Mutating a minibinder against a YqcC-like protein

The binder covers a largely nonpolar surface of the YqcC-like domain-containing protein from Pseudoalteromonas, where helices rich in methionine and aromatic residues lie between two loops that each carry a glutamate. All structures and binding effects here are predictions from modelled interfaces, not measurements.

Target sequence: MNSELLIQLDELETCLKATGLWQDEPISAKALTSTEPFCCDTMTFAQWLQFVFLGKMRTMVESGEALPENMAIAPMAEMVLSEHLYFNAVHQCLKNLDNTIAKSA

Starting binder, 88 residues: MKGLSPKELIERAKFLLENASPEENEKILDEFYEAVMSSNFSKKEKGNLLKEVAVILPKIAKEKGYTKKDKRPFMKFQDRFFDESKSL

Predicted structure:
């Protein structure tokens, strides 16, 4: 289960790179201090996935911490990313993650 | 919302969100969240309840033509759910 999650997180990273949504430049430290949901005032959702979500998830999986009983990142993408050219690819990666978390519950 | 069964909580939240003005949504979601978190439900059931509401929010936003400002309470709920899900 944890190895499946790590594979799926790597797949999300690969997807972001393949679709041109991955940024090679670091995000500013100020952007990470946002108090808005998903840092929506300082970064795009794709940047949030890259700089916040992937790191948090990898840390939880690698540390052996209890994973959430459920996760709903795919619905968030539906609300904020659905008009982007590459939405479907990113959305499928997020659905796979959400589903794997639900199975482990 | 306190004291309702899991099914009643979901039905009540959906009804309120479907019939609310955009200004009411933050209060509705805050009350739902607090009712779930203060309950004696298992961690699994709490997570399921939060997810069931989270998955309908995009549809409601689309059907009602919500602006970015109108969606912010929905984003707050989903962000809060993600930030707190590991501690349930």
């Amino acid at each position: 289960m944890n190895s499946e999650l790590l594979i799926q997180l790597d797949e999300l990273e690969t997807c972001l790179k393949a679709t041109g949504l991955w940024q090679d430049e670091p995000i500013s430290a100020k952007a990470l201090t946002s108090t808005e949901p998903f840092c929506c005032d300082t970064m795009t959702f794709a940047q949030w996935l890259q700089f916040v979500f992937l790191g948090k998830m990898r840390t939880m999986v690698e540390s052996g911490e209890a994973l959430p009983e459920n996760m709903a990142i795919a619905p968030m993408a539906e609300m904020v990313l659905s008009e982007h050219l590459y939405f479907n690819a990113v959305h499928q990666c997020l659905k796979n993650l959400d589903n794997t978390i639900a199975k482990s519950a | 919302m306190k004291g309702l069964s899991p099914k009643e909580l979901i039905e009540r939240a959906k009804f309120l969100l479907e019939n609310a003005s955009p200004e009411e949504n933050e209060k509705i979601l805050d009350e739902f969240y607090e009712a779930v978190m203060s309950s004696n439900f298992s961690k699994k059931e709490k997570g399921n309840l939060l997810k069931e509401v989270a998955v309908i929010l995009p549809k409601i936003a689309k059907e009602k033509g919500y602006t970015k400002k109108d969606k912010r309470p929905f984003m707050k709920f989903q962000d809060r759910f993600f930030d707190e899900s590991k501690s349930l």

One target loop presents E36, P37, F38 and C40, and the other P68 to A72. The target's helices supply W48, F53, M57, M60, P75, M76 and M79. The binder meets this surface with helices 3 and 4. Each mutant is compared with the baseline, the best design so far.

1. F to Y at position 81 leaves the modelled interaction about the same. On helix 4, phenylalanine rests against target N70, M71 and A72, whereas tyrosine hydrogen-bonds to the backbone of N70 and A72. The new bonds may only repay the cost of taking a hydroxyl out of water. The baseline keeps phenylalanine.

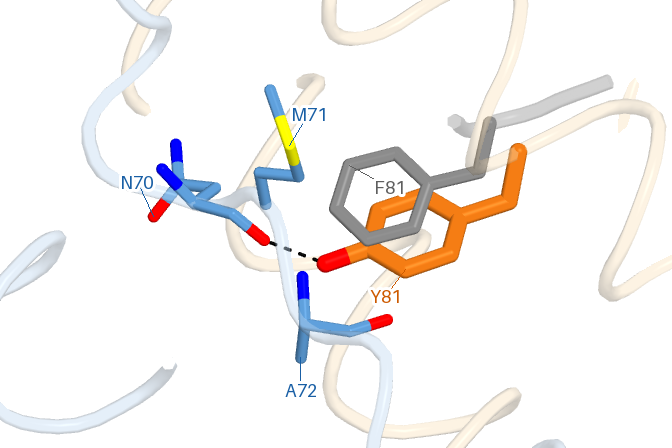
F to Y at position 81, with the old side chain gray, the new one orange, and target N70, M71 and A72 blue. These views use one predicted model apiece and draw its polar contacts as dashes; the text counts only contacts that most of the models share.

2. K to L at position 51, K to R at 71, R to Q at 72 and S to A at 85 together make the modelled interaction much weaker. In the baseline, binder K51 touches target N70, binder K71 bonds to the backbone of target M79, and binder R72 forms a salt bridge with target E36. Glutamine cannot keep that charge pair, but the mutant has no reliable pose and the blame cannot be divided.

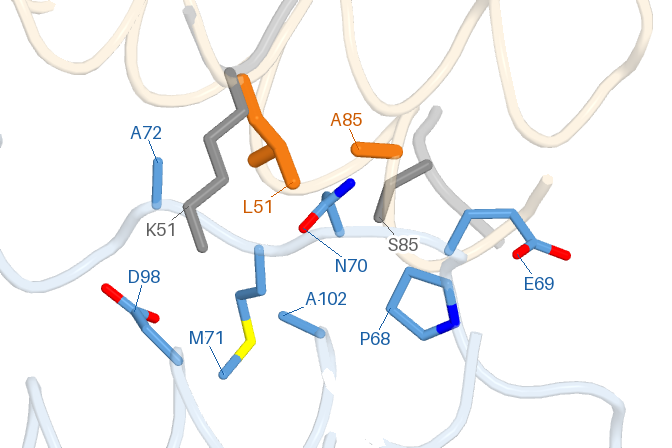
K to L at position 51 and S to A at 85, overlaid on the baseline pose near target P68 to A72.

3. With D to V at position 79, the modelled interaction gets weaker. The aspartate, on helix 4, lies against target P37 and F38. The mutant's placement is uncertain; perhaps branched valine suits the helix poorly, or this loop prefers a polar neighbor.

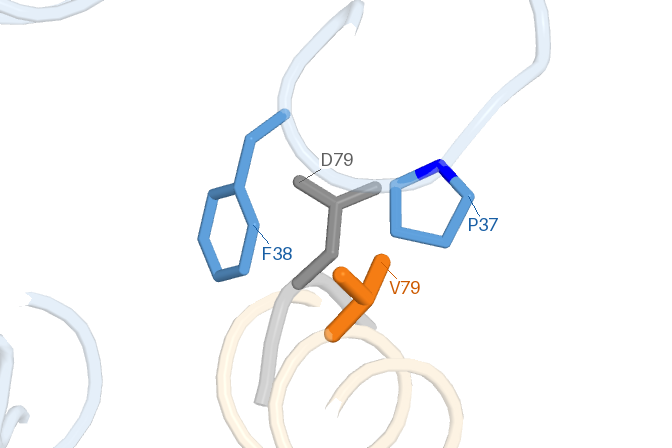
D to V at position 79, beside target P37 and F38.

4. K to L at position 51, now alone, weakens the modelled interaction. The helix 3 lysine lies along target N70, and no dependable pose emerges with leucine. A flexible, charged side chain probably fits this polar edge better.

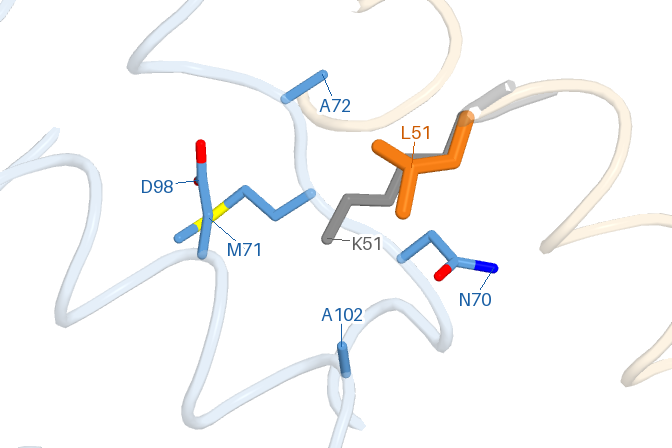
K to L at position 51, near target N70, A72 and D98.

5. P to L at position 58 gives a weaker modelled interaction. The compact proline ring in helix 3 nestles against target P75, E78 and M79. Leucine may be too large for that space, though its contacts cannot be established.

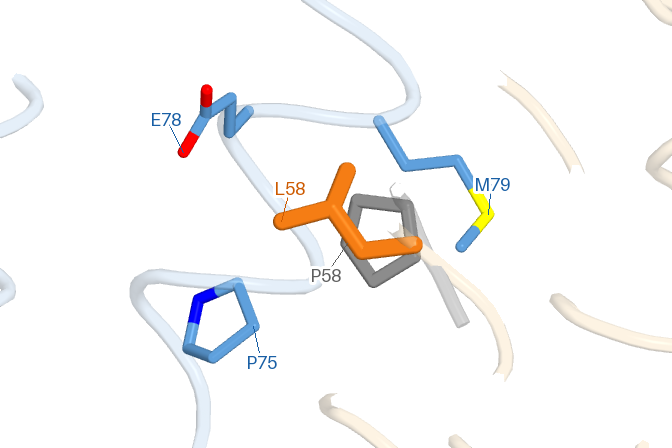
P to L at position 58, with target P75, E78 and M79.

6. After M to A at position 75, the modelled interaction is weaker. Methionine reaches from helix 4 to target P37, C40, M76 and V80, spanning a loop and a helix. Alanine is presumably too short to do so, and the mutant is not placed reliably.

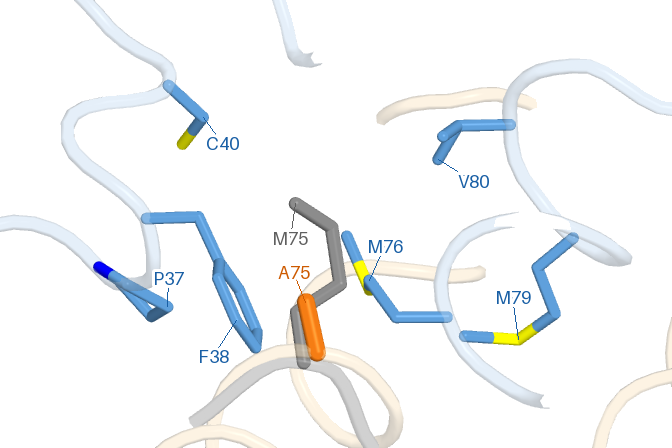
M to A at position 75, among target P37, C40, M76 and V80.

7. M to R at position 75 makes the modelled interaction much weaker. Arginine has the length that alanine lacks, but would bring a charge into methionine's nonpolar surroundings. Burying that charge is a likely penalty, although no trustworthy pose shows it.

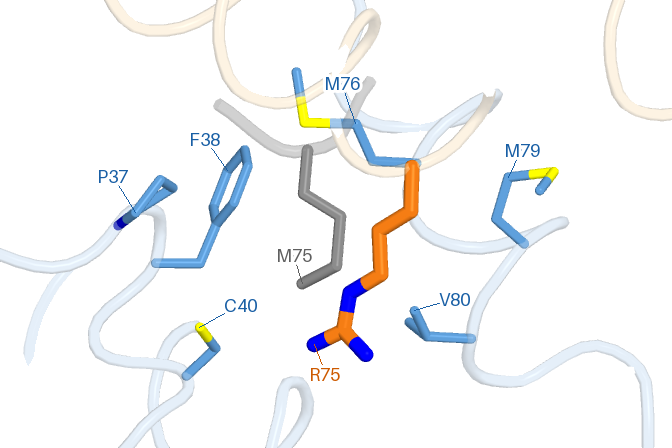
M to R at position 75, among target P37, C40, M76 and V80.

8. Q to N at position 78 leaves the modelled interaction essentially unchanged. Glutamine on helix 4 touches target F38 and M76, while the shorter asparagine reaches only F38, suggesting that the amide's contact with M76 adds little. Glutamine stays.

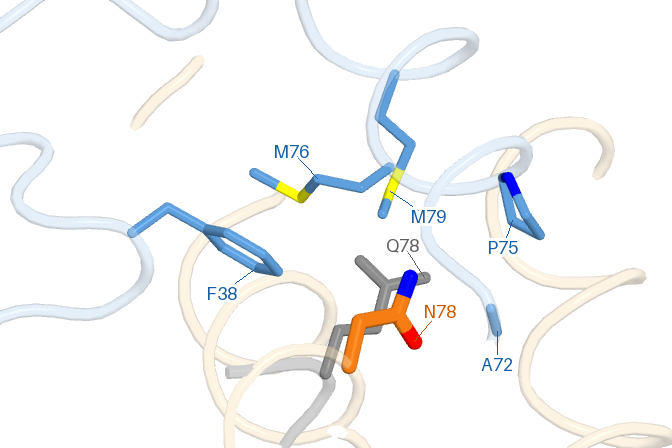
Q to N at position 78, near target F38 and M76.

9. D to L at position 79 weakens the modelled interaction. Aspartate's fit against target P37 and F38 again gives way to an uncertain pose. Leucine favors helices, so lost polarity explains the leucine and valine results better than helix strain does.

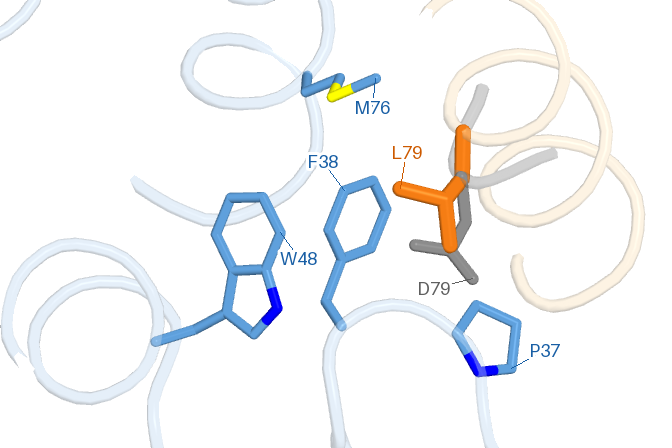
D to L at position 79, with target P37, F38 and W48.

10. With Q to W at position 78, the modelled interaction becomes weaker. The rigid indole may crowd the space that glutamine occupies by target F38 and M76, but the mutant's geometry is too uncertain to tell.

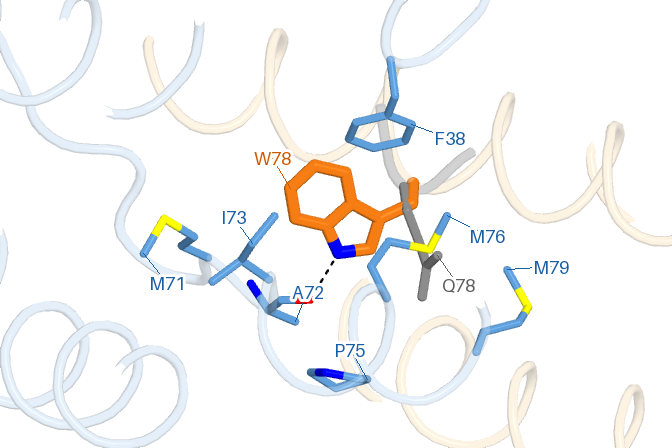
Q to W at position 78, near target F38, I73 and M76.

11. G to T at position 47, L to I at 57, Q to V at 78 and D to F at 79 jointly weaken the modelled interaction. The original residues at the first two sites, on helix 3, only graze target N70 and M79, respectively. Losing binder D79 is a plausible cause, but it is not isolated here and the new contacts are unresolved.

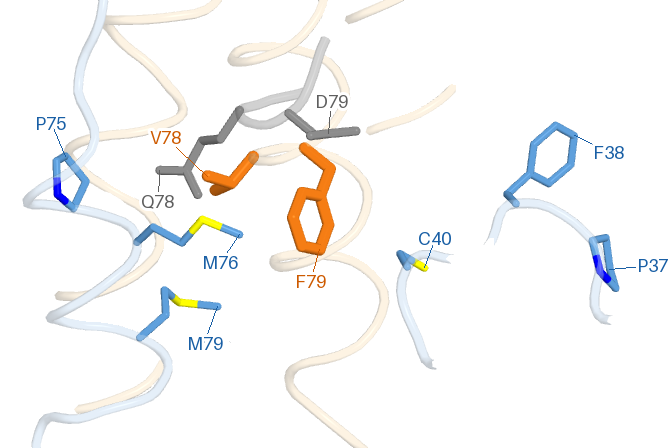
D to F at position 79 and Q to V at 78, by target P37, F38 and M76.

12. K to F at position 86 makes the modelled interaction stronger. Near the end of helix 4, lysine touches only target M60, whereas phenylalanine meets K56, M57, M60 and P68. The ring appears to fill a nonpolar patch that lysine underuses. Binder Q78 also gains a hydrogen bond to the backbone of target P75, while binder K71 loses its own to target M79. This mutant becomes the baseline.

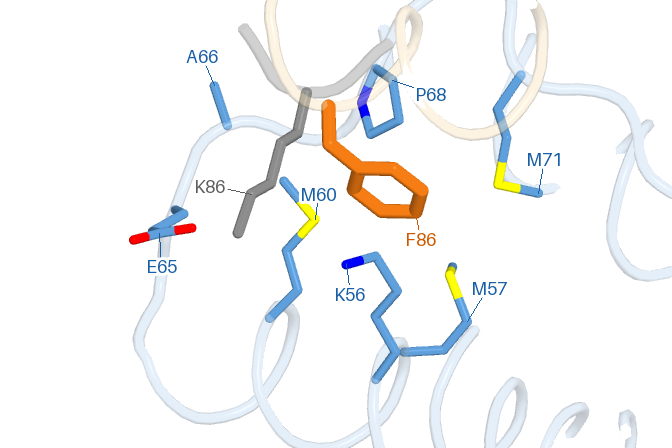
K to F at position 86, with target K56, M57, M60 and P68.

13. Combining G to Q at position 47, R to W at 72, Q to W at 78 and D to M at 79 yields a weaker modelled interaction. The binder shifts, and position 72 trades its salt bridge with target E36 for packing against C40 and D41. Binder W78 meets target I73 and M76, binder M79 meets target F38 and W48, and binder Q47 finds no lasting partner. The added bulk seemingly fails to repay the lost polar bonds.

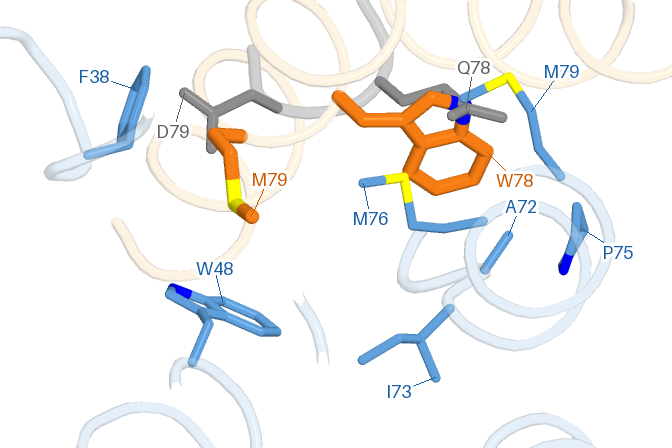
Q to W at position 78 and D to M at 79, near target F38, W48, I73 and M76.

14. V to E at position 55 strengthens the modelled interaction. Both side chains reach from helix 3 to target P75, so the local contact does not explain the gain. Elsewhere, hydrogen bonds form from binder N48 to target N70 and from binder K71 to the backbone of target M79, possibly reflecting better seating. The glutamate is carried forward.

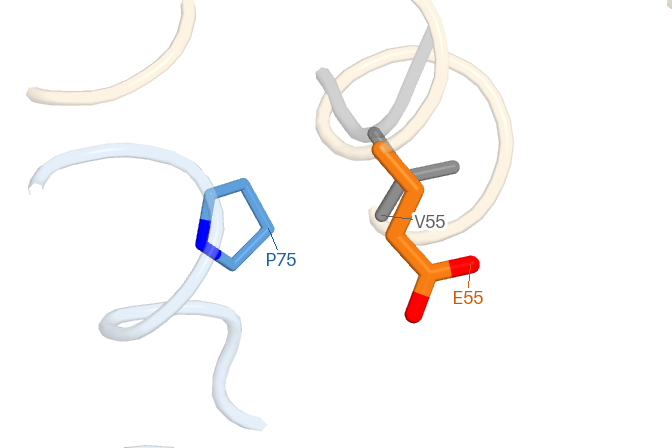
V to E at position 55, beside target P75.

15. With P to K at position 6, A to V at 13, R to Y at 72 and Q to M at 78, the modelled interaction gets stronger. Methionine gives up glutamine's backbone hydrogen bond but fits among target F38, P75, M76 and M79, plausibly because it is both nonpolar and flexible. Tyrosine replaces the salt bridge to target E36 with a hydrogen bond and still touches P37. Binder K59 gains a salt bridge with target E78, while the two helix 1 sites make no steady target contact. No single mutation can take the credit, and all four join the baseline.

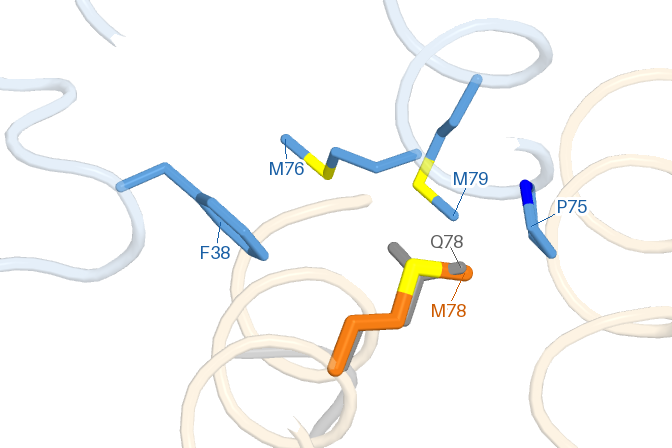
Q to M at position 78, among target F38, P75, M76 and M79.

16. S to M at position 85 leaves the modelled interaction much weaker. The helix 4 serine only brushes target P68 and N70. Methionine presses against target P68 and M71, but binder F82 loses its hold on target M71 and I73. The larger side chain may disturb a more valuable neighbor.

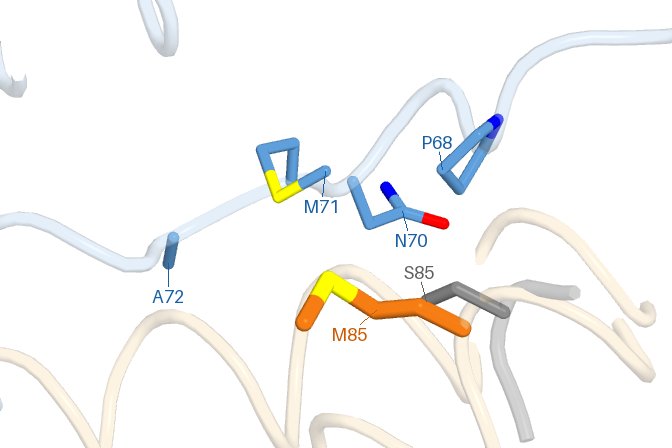
S to M at position 85, near target P68, N70 and M71.

17. P to A at position 58, Y to E at 72, M to R at 75 and M to N at 78 make the modelled interaction much weaker. No reliable pose remains. The mutations remove side chains that cover target P75, M76 and M79, and could place a negative charge beside target E36. Arginine at binder position 75, already harmful alone, probably contributes.

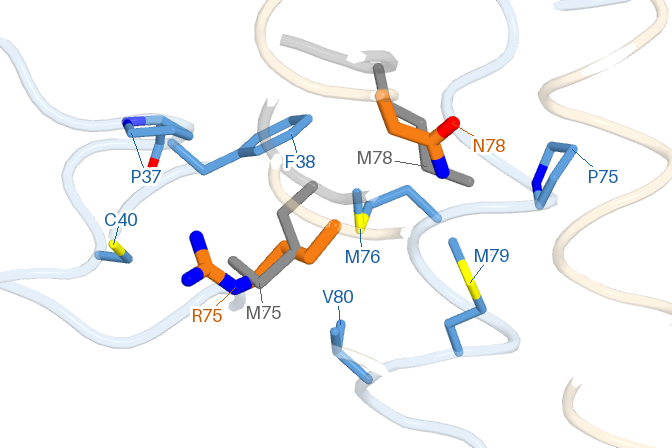
M to N at position 78 and M to R at 75, with target F38, C40, M76 and M79.

The best design is mutant 15, whose modelled interaction is much stronger than the starting binder's and whose interface is predicted with confidence. It carries P to K at position 6, A to V at 13, V to E at 55, R to Y at 72, Q to M at 78 and K to F at 86.

Final sequence: MKGLSKKELIERVKFLLENASPEENEKILDEFYEAVMSSNFSKKEKGNLLKEVAEILPKIAKEKGYTKKDKYPFMKFMDRFFDESFSL

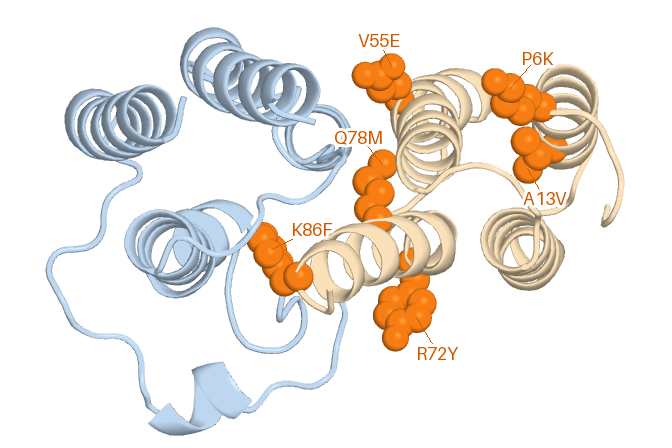
The final complex, with the target pale blue, the binder pale orange and the side chains that differ from the start as orange spheres.

Against this target, the predictions favor a nonpolar face on binder helix 4: aromatic rings at 81, 82 and 86, methionine at 75 and, with less direct evidence, methionine at 78. A compact proline at 58 extends that face onto helix 3. Around it they favor polar binder residues: N48 and K51 by target N70, K59 by target E78, a hydrogen-bond donor at 72 for target E36, glutamate at 55, and aspartate at 79, which bonds to the backbone of target F38 in the final model. They disfavor alanine or arginine at 75, nonpolar replacements at 51 and 79, tryptophan at 78, and extra bulk at 58 or 85.